User: Two histidines sit side by side on a helix of this target, an unusual patch for a binder to meet. I'd like to learn what suits the surface around them, one mutation at a time. Here are the two chains.
Target, a DUF4177 domain-containing protein from unclassified Myxococcales (possibly one domain of it): MRWQYKRVELDIADVAEASFGHHLDRLGSAGWELVTAIQHARHGYSREVHLLFKRAALDMGELTPE
Starting nanobody: QVQLVESGGGSVQAGGSLRLSCAASGSISSFYWVGWYRQAPGKQRELVAAIYGDGGTIYADFVKGRFTISRDNAKNTVYLQMNSLKPEDTAVYYCKALTSSGGNDYTWKSYWGQGTQVTVSS

The predicted pose of the binder on its target:
């Protein structure tokens, strides 16, 4: 099994913003699964959030038409 | 650095039309997403319509087919065509862009315009 990975860094305000769910759904439609989110917790939260996604490195045309 | 300038606001009678423009400094081709928001006095800012870099569009339920968002990459501008305007559409309208930069990693950065007033009289 081969995996592709994507990291998206964004400001916490953009996570709270109304459009965020649309952005997640769009990544999901392209096959990206959210694995985890990283934000420093020991000294209060930083404004930076890092989202880690994975996607199977497969040729999608023949195995899953949709 | 990206700067966004809204224009096209103004006063109009109910039932009228306005076309808002959001002109970007720099290349719009790096924009992941551009959205129009509005904020009436005493209310929270709310998403009105948005367009992704590949042309996919989103509209709030209250738009009900009255507004159309479009993009002209050659002019680095996103438009909001607003038809059948109602007094309830009175608000300051803001453009927000989400850019995506980076090689193997992505950084999403957001930028807000200063707003343009839309006033719809009954």
């Amino acid at each position: 099994m081969r995996w592709q990975y994507k990291r998206v860094e964004l400001d916490i305000a953009d996570v709270a913003e109304a459009s965020f769910g649309h952005h997640l759904d769009r990544l999901g439609s392209a096959g990206w699964e959210l694995v985890t989110a990283i934000q420093h917790a020991r000294h209060g939260y930083s404004r930076e959030v890092h989202l880690l996604f994975k996607r199977a490195a497969l040729d999608m045309g023949e195995l899953t038409p949709e | 650095q990206v700067q966004l300038v809204e224009s096209g606001g103004g006063s109009v009678q109910a039932g009228g039309s306005l076309r808002l423009s959001c002109a970007a400094s720099g290349s719009i081709s790096s924009f992941y997403w551009v959205g129009w928001y509005r904020q009436a006095p005493g209310k929270q800012r709310e998403l009105v319509a948005a367009i992704y870099g590949d042309g996919g569009t989103i509209y709030a339920d209250f738009v009900k087919g009255r507004f159309t968002i479009s993009r002209d990459n050659a002019k680095n501008t996103v438009y909001l065509q607003m038809n059948s305007l109602k007094p309830e559409d009175t608000a300051v309208y803001y453009c927000k862009a989400l850019t995506s930069s980076g090689g193997n990693d992505y950084t999403w950065k957001s930028y807000w315009g200063q707003g343009t007033q839309v006033t719809v009289s009954s």
What should I know before we begin?

Advisor: The histidines are the target's His22 and His23. Near them lie acids (Asp14, Glu17), a base (Arg26) and, on neighbouring strands, Lys6, Arg7, Val8, Glu9 and Leu10. The nanobody's CDR3 runs along those strands, while CDR1 and CDR2 face the helices. Numbering is sequential along each chain. Everything here is computed, not measured: a structure prediction model supplies the poses, and its score for each variant's interface is what we read as a change in binding. At each step, mutations are made on the template, the best design so far.

User: First step: p.Gly56Ile in CDR2 plus p.Thr107Val in CDR3. What happens?

Advisor: The pair is predicted to be helpful, and it becomes the template. Residue 56 only grazes the target's Arg26, before and after. At 107, threonine has slight contact with the target's Glu9, whereas valine packs against it. The larger nonpolar surface of valine may contribute, but the two mutations arrive together, so neither can claim the gain.

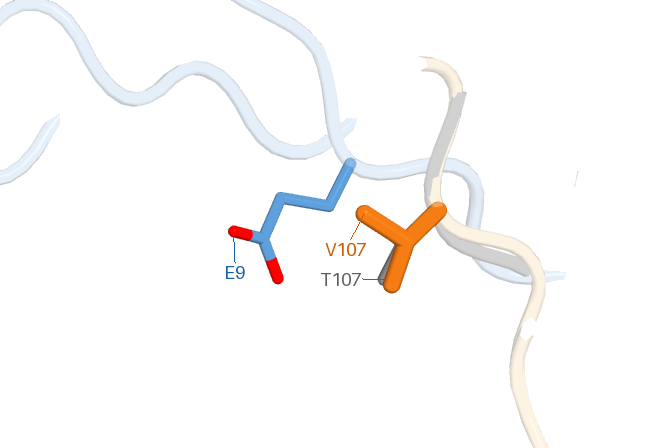
Close-up of p.Thr107Val beside the target's Glu9, with the old side chain in gray, the new one in orange and the target in blue. These views use one predicted model apiece and draw its polar contacts as dashes; only those that persist from model to model count as bonds in the text.

User: Next, p.Tyr32Gln in CDR1 with p.Tyr106His in CDR3?

Advisor: The modelled interface deteriorates sharply, so the template stays. In the template, Tyr32 lightly touches the target's His23 and Arg26. Tyr106 does more: it hydrogen-bonds to Lys6, packs on Lys6 and Val8, and pairs backbone to backbone with Arg7 and Glu9. The variant has no reliably placed pose, so its new contacts can't be read. Losing two tyrosine side chains at once may cost too much packing, though the step doesn't say which loss matters more.

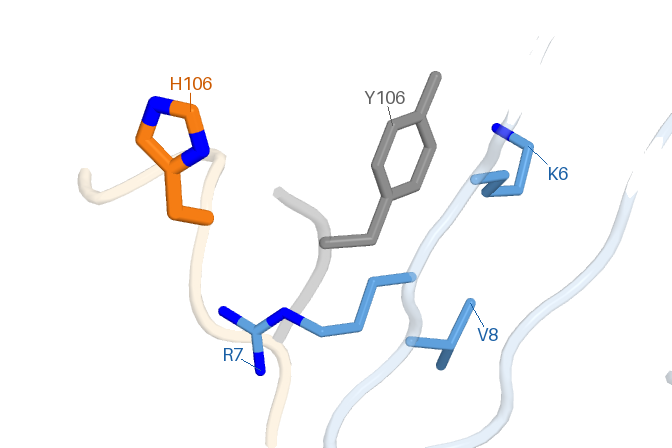
Close-up of p.Tyr106His, laid onto the earlier pose, near the target's Lys6, Arg7 and Val8.

User: What about p.Tyr52Gly in CDR2 and p.Lys96Leu in CDR3?

Advisor: Predicted to be strongly harmful; the template is unchanged. Tyr52 is the residue that engages the histidine pair: its side chain hydrogen-bonds to the backbone of His22 and His23 and to His23's side chain, and it packs on His23 and Arg26. Lys96 forms salt bridges with the target's Asp14 and Glu17. Glycine has no side chain to replace the first set, and leucine has no charge to replace the second. The model gives no trustworthy placement, and the two effects can't be separated.

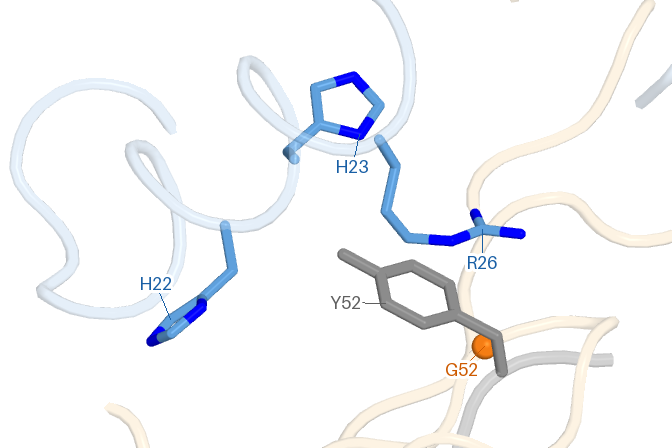
Close-up of p.Tyr52Gly near the target's His22, His23 and Arg26.

User: Now a single mutation in CDR3, p.Tyr106Gly. How does it fare?

Advisor: Very badly: the modelled interface deteriorates by a large margin, and the template holds. Because this change is alone, the loss belongs to position 106. Tyrosine's hydrogen bond to Lys6 and its packing on Lys6 and Val8 depend on a side chain that glycine lacks, which probably explains much of the damage. The resulting pose is too uncertain to show whether the backbone pairing survives.

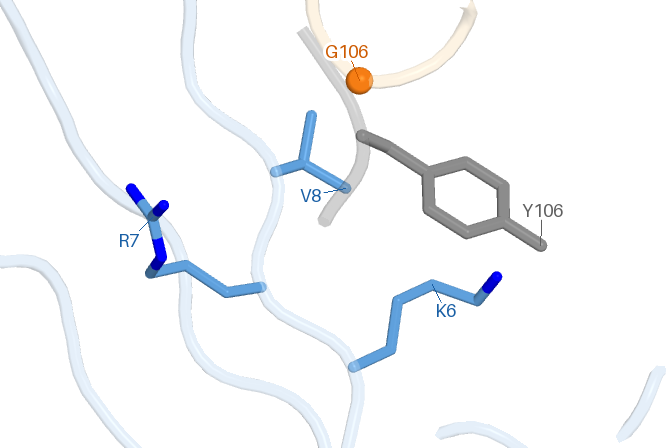
Close-up of p.Tyr106Gly, laid onto the earlier pose, near the target's Lys6, Arg7 and Val8.

User: Back to two earlier positions with different side chains: p.Tyr52Glu plus p.Lys96Tyr?

Advisor: This pair is also predicted to be severely harmful, and it is not kept. Glutamate gives up tyrosine's aromatic surface against His23 and Arg26, and tyrosine at 96 gives up the positive charge that faces Asp14 and Glu17. The loss of that charge is a plausible factor, but no dependable pose emerges, and the pair doesn't reveal each mutation's share.

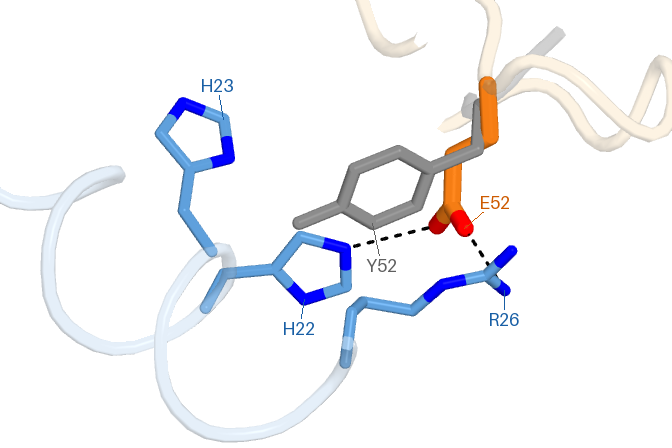
Close-up of p.Tyr52Glu near the target's His22, His23 and Arg26.

User: Consider the two tryptophans, p.Trp33Asn in CDR1 and p.Trp108Gln in CDR3.

Advisor: The modelled interface deteriorates greatly, so both tryptophans remain in the template. Trp33 packs on the target's Ser19, His22 and His23. Trp108 covers Val8, Leu10, His23 and Leu27, and its backbone pairs with that of Glu9. Small polar side chains are poor substitutes for so much aromatic surface, which likely underlies the collapse. The variant's position on the target is unclear, and the blame stays shared.

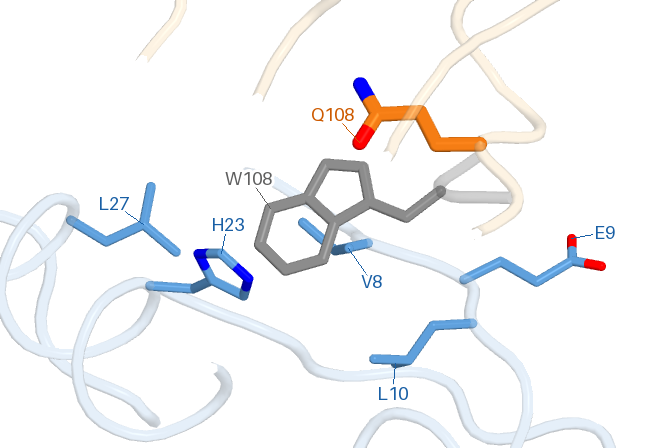
Close-up of p.Trp108Gln, laid onto the earlier pose, near the target's Val8, Leu10, His23 and Leu27.

User: And p.Ile56Tyr in CDR2 with p.Leu98Ile in CDR3?

Advisor: Predicted to be harmless: the score is about level, and the template stays as it is. Tyr56 now packs on the target's Arg26, which Ile56 only brushes, yet this brings no overall gain. Residue 98 packs on His23 either way, as might be expected when one nonpolar side chain replaces another of the same size.

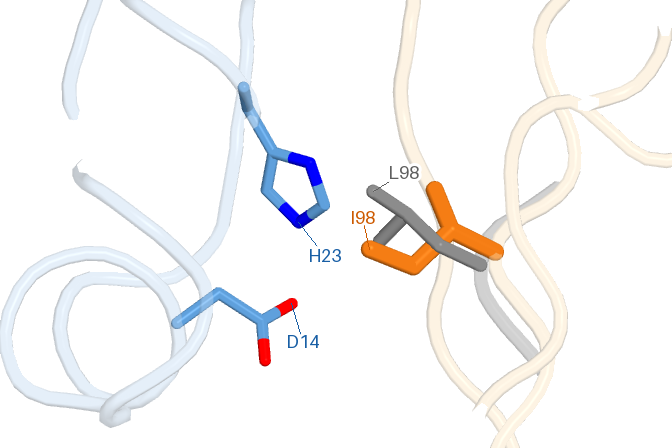
Close-up of p.Leu98Ile near the target's Asp14 and His23.

User: Next, p.Tyr52Asp in CDR2 and p.Tyr106Asn in CDR3?

Advisor: A large predicted loss, and the template keeps both tyrosines. Residue 52 serves His22, His23 and Arg26, while residue 106 serves Lys6 and Val8, so the step disturbs both ends of the interface. The replacements are smaller and not aromatic, which may leave too little packing. With no settled pose, it can't be said which mutation does more harm.

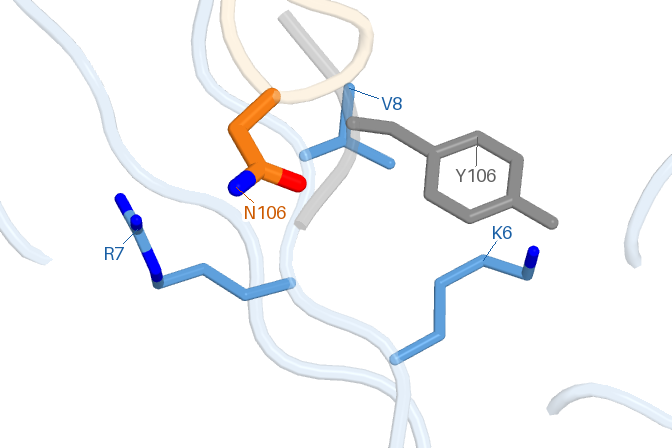
Close-up of p.Tyr106Asn, laid onto the earlier pose, near the target's Lys6, Arg7 and Val8.

User: Then p.Asp105Gln alone, in CDR3. Does losing the charge matter?

Advisor: Hardly at all by this prediction: the mutation is harmless, with the score about the same, and the template keeps its aspartate. Asp105 packs on the target's Arg7 and forms a salt bridge with it. Gln105 replaces that with a hydrogen bond to the same arginine. A polar, uncharged partner seems to be enough here.

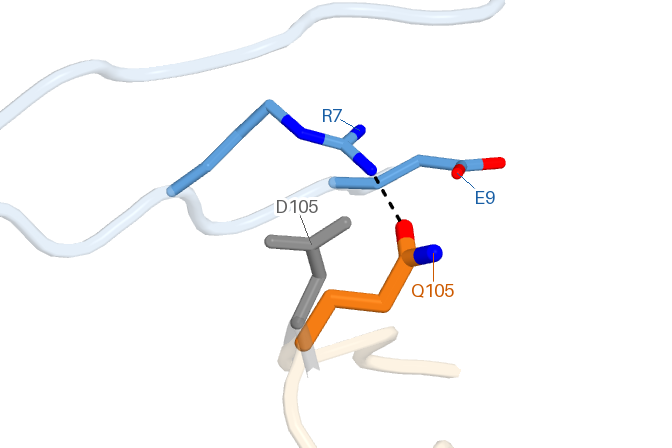
Close-up of p.Asp105Gln near the target's Arg7 and Glu9.

User: How about p.Tyr32Phe in CDR1 together with p.Ile56Pro in CDR2?

Advisor: The modelled interface deteriorates, plainly though not catastrophically, and the template stands. The contacts don't explain this. Phe32 packs on the target's His23 and Pro56 packs on Arg26, where the template's residues make only light contact. More touching does not mean a better score here, and the pair leaves the source of the loss open.

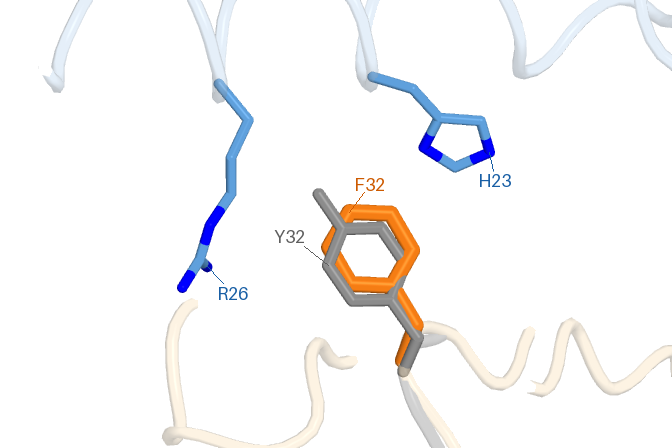
Close-up of p.Tyr32Phe near the target's His23 and Arg26.

User: Two larger side chains in CDR3: p.Leu98Trp and p.Ser110Tyr?

Advisor: Together they are predicted to be strongly harmful, so the template doesn't change. Trp98 reaches Val8 and Leu10 as well as His23. Tyr110 swaps serine's hydrogen bond to Asp14 for packing on Glu9, Leu10 and Asp11 and a hydrogen bond to Asp11's backbone. But the whole pose shifts: Trp33 loses Ser19, and Asp105 loses Arg7. The added bulk probably forces this move, and the new contacts don't repay it.

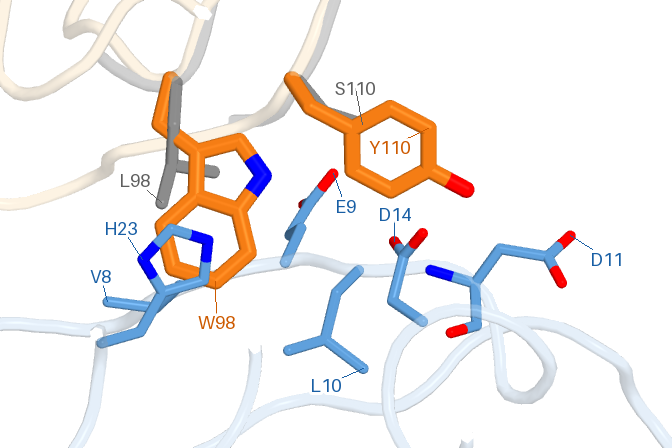
Close-up of p.Leu98Trp and p.Ser110Tyr, with the old binder laid onto the new pose, near the target's Leu10, Asp11, Asp14 and His23.

User: What does p.Asp54Asn in CDR2 do, paired with p.Val107Pro in CDR3?

Advisor: Great harm, according to the prediction; neither mutation is carried forward. Asp54 forms a salt bridge with the target's Arg26, and Val107 packs on Glu9. Asparagine is neutral, so it can't keep that salt bridge, which may be part of the loss. Proline's rigidity could also disturb CDR3. The model finds no convincing pose that would help weigh one against the other.

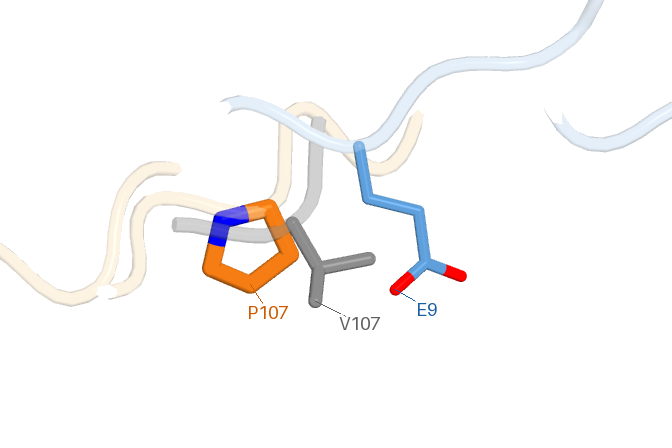
Close-up of p.Val107Pro near the target's Glu9.

User: Now p.Ile58Glu in CDR2 and p.Val107Ile in CDR3.

Advisor: The modelled interface again deteriorates heavily, and the template is retained. Ile58 packs on the target's His22, and Val107 on Glu9. Valine to isoleucine is a mild change, so the charged glutamate in place of a nonpolar side chain is the likelier culprit. That remains a suspicion: the mutations aren't tested apart, and the variant's contacts can't be trusted.

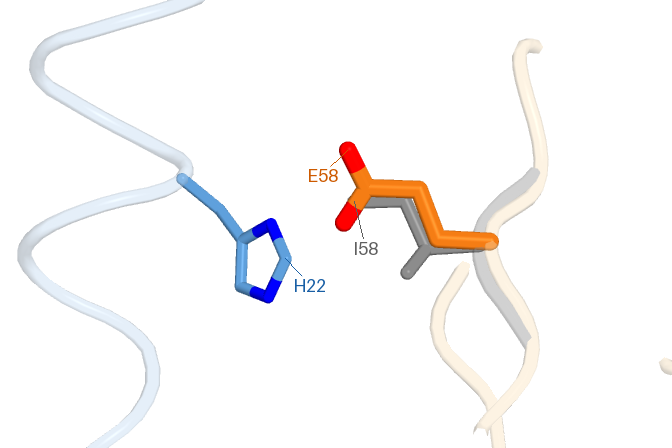
Close-up of p.Ile58Glu, laid onto the earlier pose, near the target's His22.

User: Next, p.Trp33Phe in CDR1 plus p.Lys109Arg in CDR3?

Advisor: This pair is predicted to be helpful and becomes the new template. Phe33 still packs on the target's Ser19 and His23, though it gives up His22. Lys109 has no lasting contact with the target, whereas Arg109 forms a salt bridge with Glu9. Framework Tyr37 also gains a hydrogen bond to Ser19. The new pairing of opposite charges is an appealing reason, but the step doesn't isolate it.

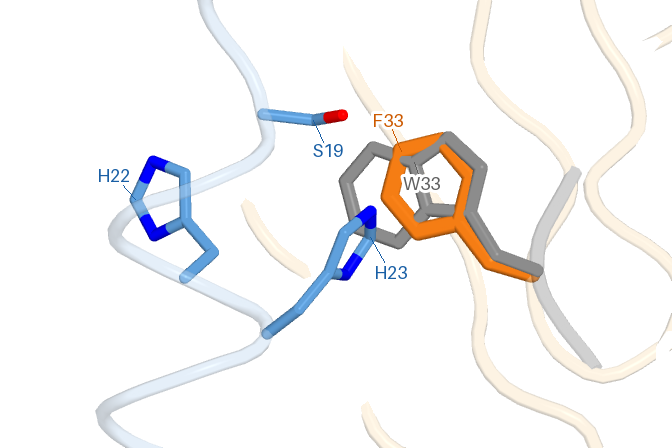
Close-up of p.Trp33Phe near the target's Ser19, His22 and His23.

User: On that template, p.Tyr32Leu in CDR1 and p.Lys96His in CDR3?

Advisor: The modelled interface deteriorates, so the template remains. Leu32 packs on the target's Leu27 instead of Arg26. His96 loses lysine's salt bridges with Asp14 and Glu17, and Tyr37 lets go of Glu17. Framework Arg45 picks up a salt bridge with Glu17, and Leu47 packs on Ser19, without making up the deficit. Histidine's weaker positive charge may matter, though Tyr32 changes too.

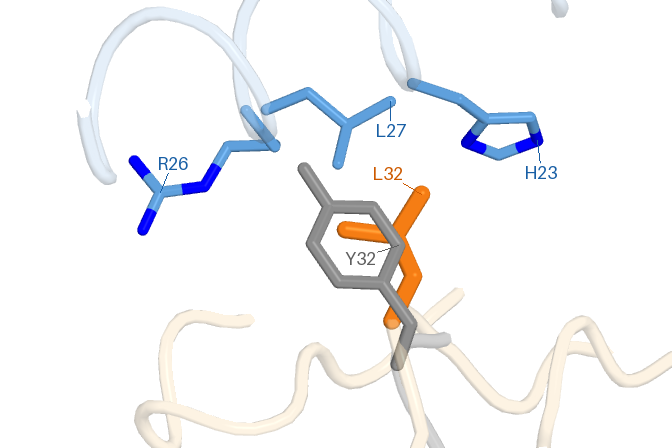
Close-up of p.Tyr32Leu, with the old binder laid onto the new pose, near the target's His23, Arg26 and Leu27.

User: Another single mutation at a familiar CDR3 position: p.Tyr106Glu?

Advisor: The modelled interface improves by a wide margin, and this variant becomes the template. Glu106 exchanges tyrosine's hydrogen bond to the target's Lys6 for a salt bridge, while still packing on Val8 and keeping the backbone pairing with Arg7 and Glu9. Nearby, Gly103's backbone gains a hydrogen bond to Lys6, and Asn104 packs on Lys6 and Trp32. The gain belongs to this one mutation, and placing an acid against a lysine is a likely reason.

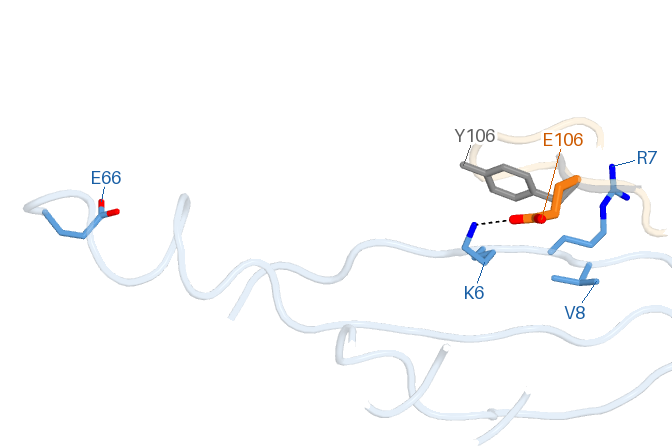
Close-up of p.Tyr106Glu near the target's Lys6, Arg7 and Val8.

User: And p.Asn104Trp with p.Arg109His, both in CDR3?

Advisor: Predicted to be harmful, so the template is kept. Asn104 hydrogen-bonds to the target's Lys6 and packs on Lys6 and Trp32. Trp104 leaves both for Gln4 and Pro65, though its backbone pairing with Arg7 persists. His109 has no lasting contact, so the salt bridge with Glu9 disappears. Losing these polar and charged contacts probably hurts, but the shares are unknown.

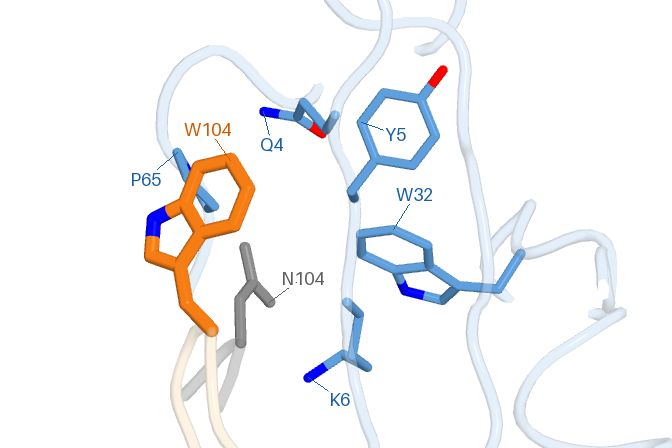
Close-up of p.Asn104Trp near the target's Gln4, Lys6, Trp32 and Pro65.

User: Which design comes out on top, and what does it teach about this target?

Advisor: The best is the template from the p.Tyr106Glu step. It carries p.Trp33Phe, p.Gly56Ile, p.Tyr106Glu, p.Thr107Val and p.Lys109Arg, and its predicted interface is far better than the starting one.
Best design: QVQLVESGGGSVQAGGSLRLSCAASGSISSFYFVGWYRQAPGKQRELVAAIYGDGITIYADFVKGRFTISRDNAKNTVYLQMNSLKPEDTAVYYCKALTSSGGNDEVWRSYWGQGTQVTVSS

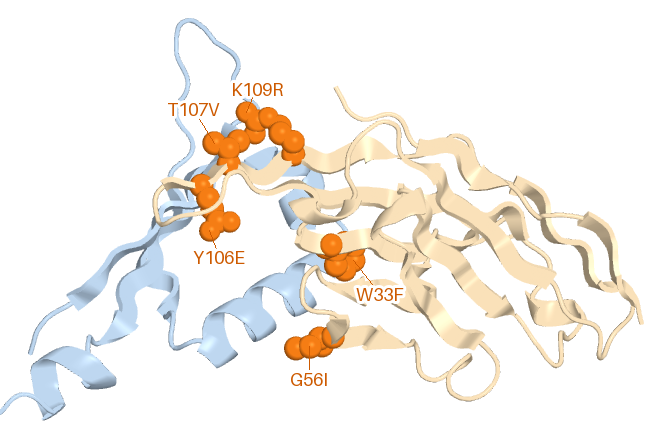
The whole final complex, with the target in pale blue, the binder in pale orange and the side chains that differ from the start as orange spheres.

User: So what does this target want from a binder?

Advisor: The predictions favor matching charges along CDR3. The clearest lesson is at 106, facing the target's Lys6: glutamate beats tyrosine, and glycine alone is ruinous. Histidine and asparagine also fail there, but only in pairs. At 105, facing Arg7, either aspartate or glutamine serves. Arginine at 109, opposite Glu9, and lysine at 96, opposite Asp14 and Glu17, look worth keeping, though every test of them involves a second mutation.

Around the histidines, the predictions favor aromatic and nonpolar surface. Tyrosine at 52 looks important, since glycine, glutamate and aspartate all appear in badly failing pairs. Position 33 accepts tryptophan or phenylalanine within good designs, and tryptophan at 108 covers the nonpolar patch. Isoleucine at 58 suits His22, and leucine or isoleucine at 98 suits His23. Aspartate at 54 offers Arg26 an opposite charge. Tyrosine at 32 is the safer choice, as each replacement falls in a losing pair. Valine at 107 belongs to a helpful pair, while position 56 tolerates isoleucine or tyrosine.

What to avoid, more tentatively, is polar replacement of the large aromatics, an acid at 58, and extra bulk at 98, 104 or 110, where larger side chains come with lost or shifted contacts. Nor should contacts simply be counted: some variants touch more of the target and are still predicted to bind less well. Whether any of these designs binds in reality remains unknown.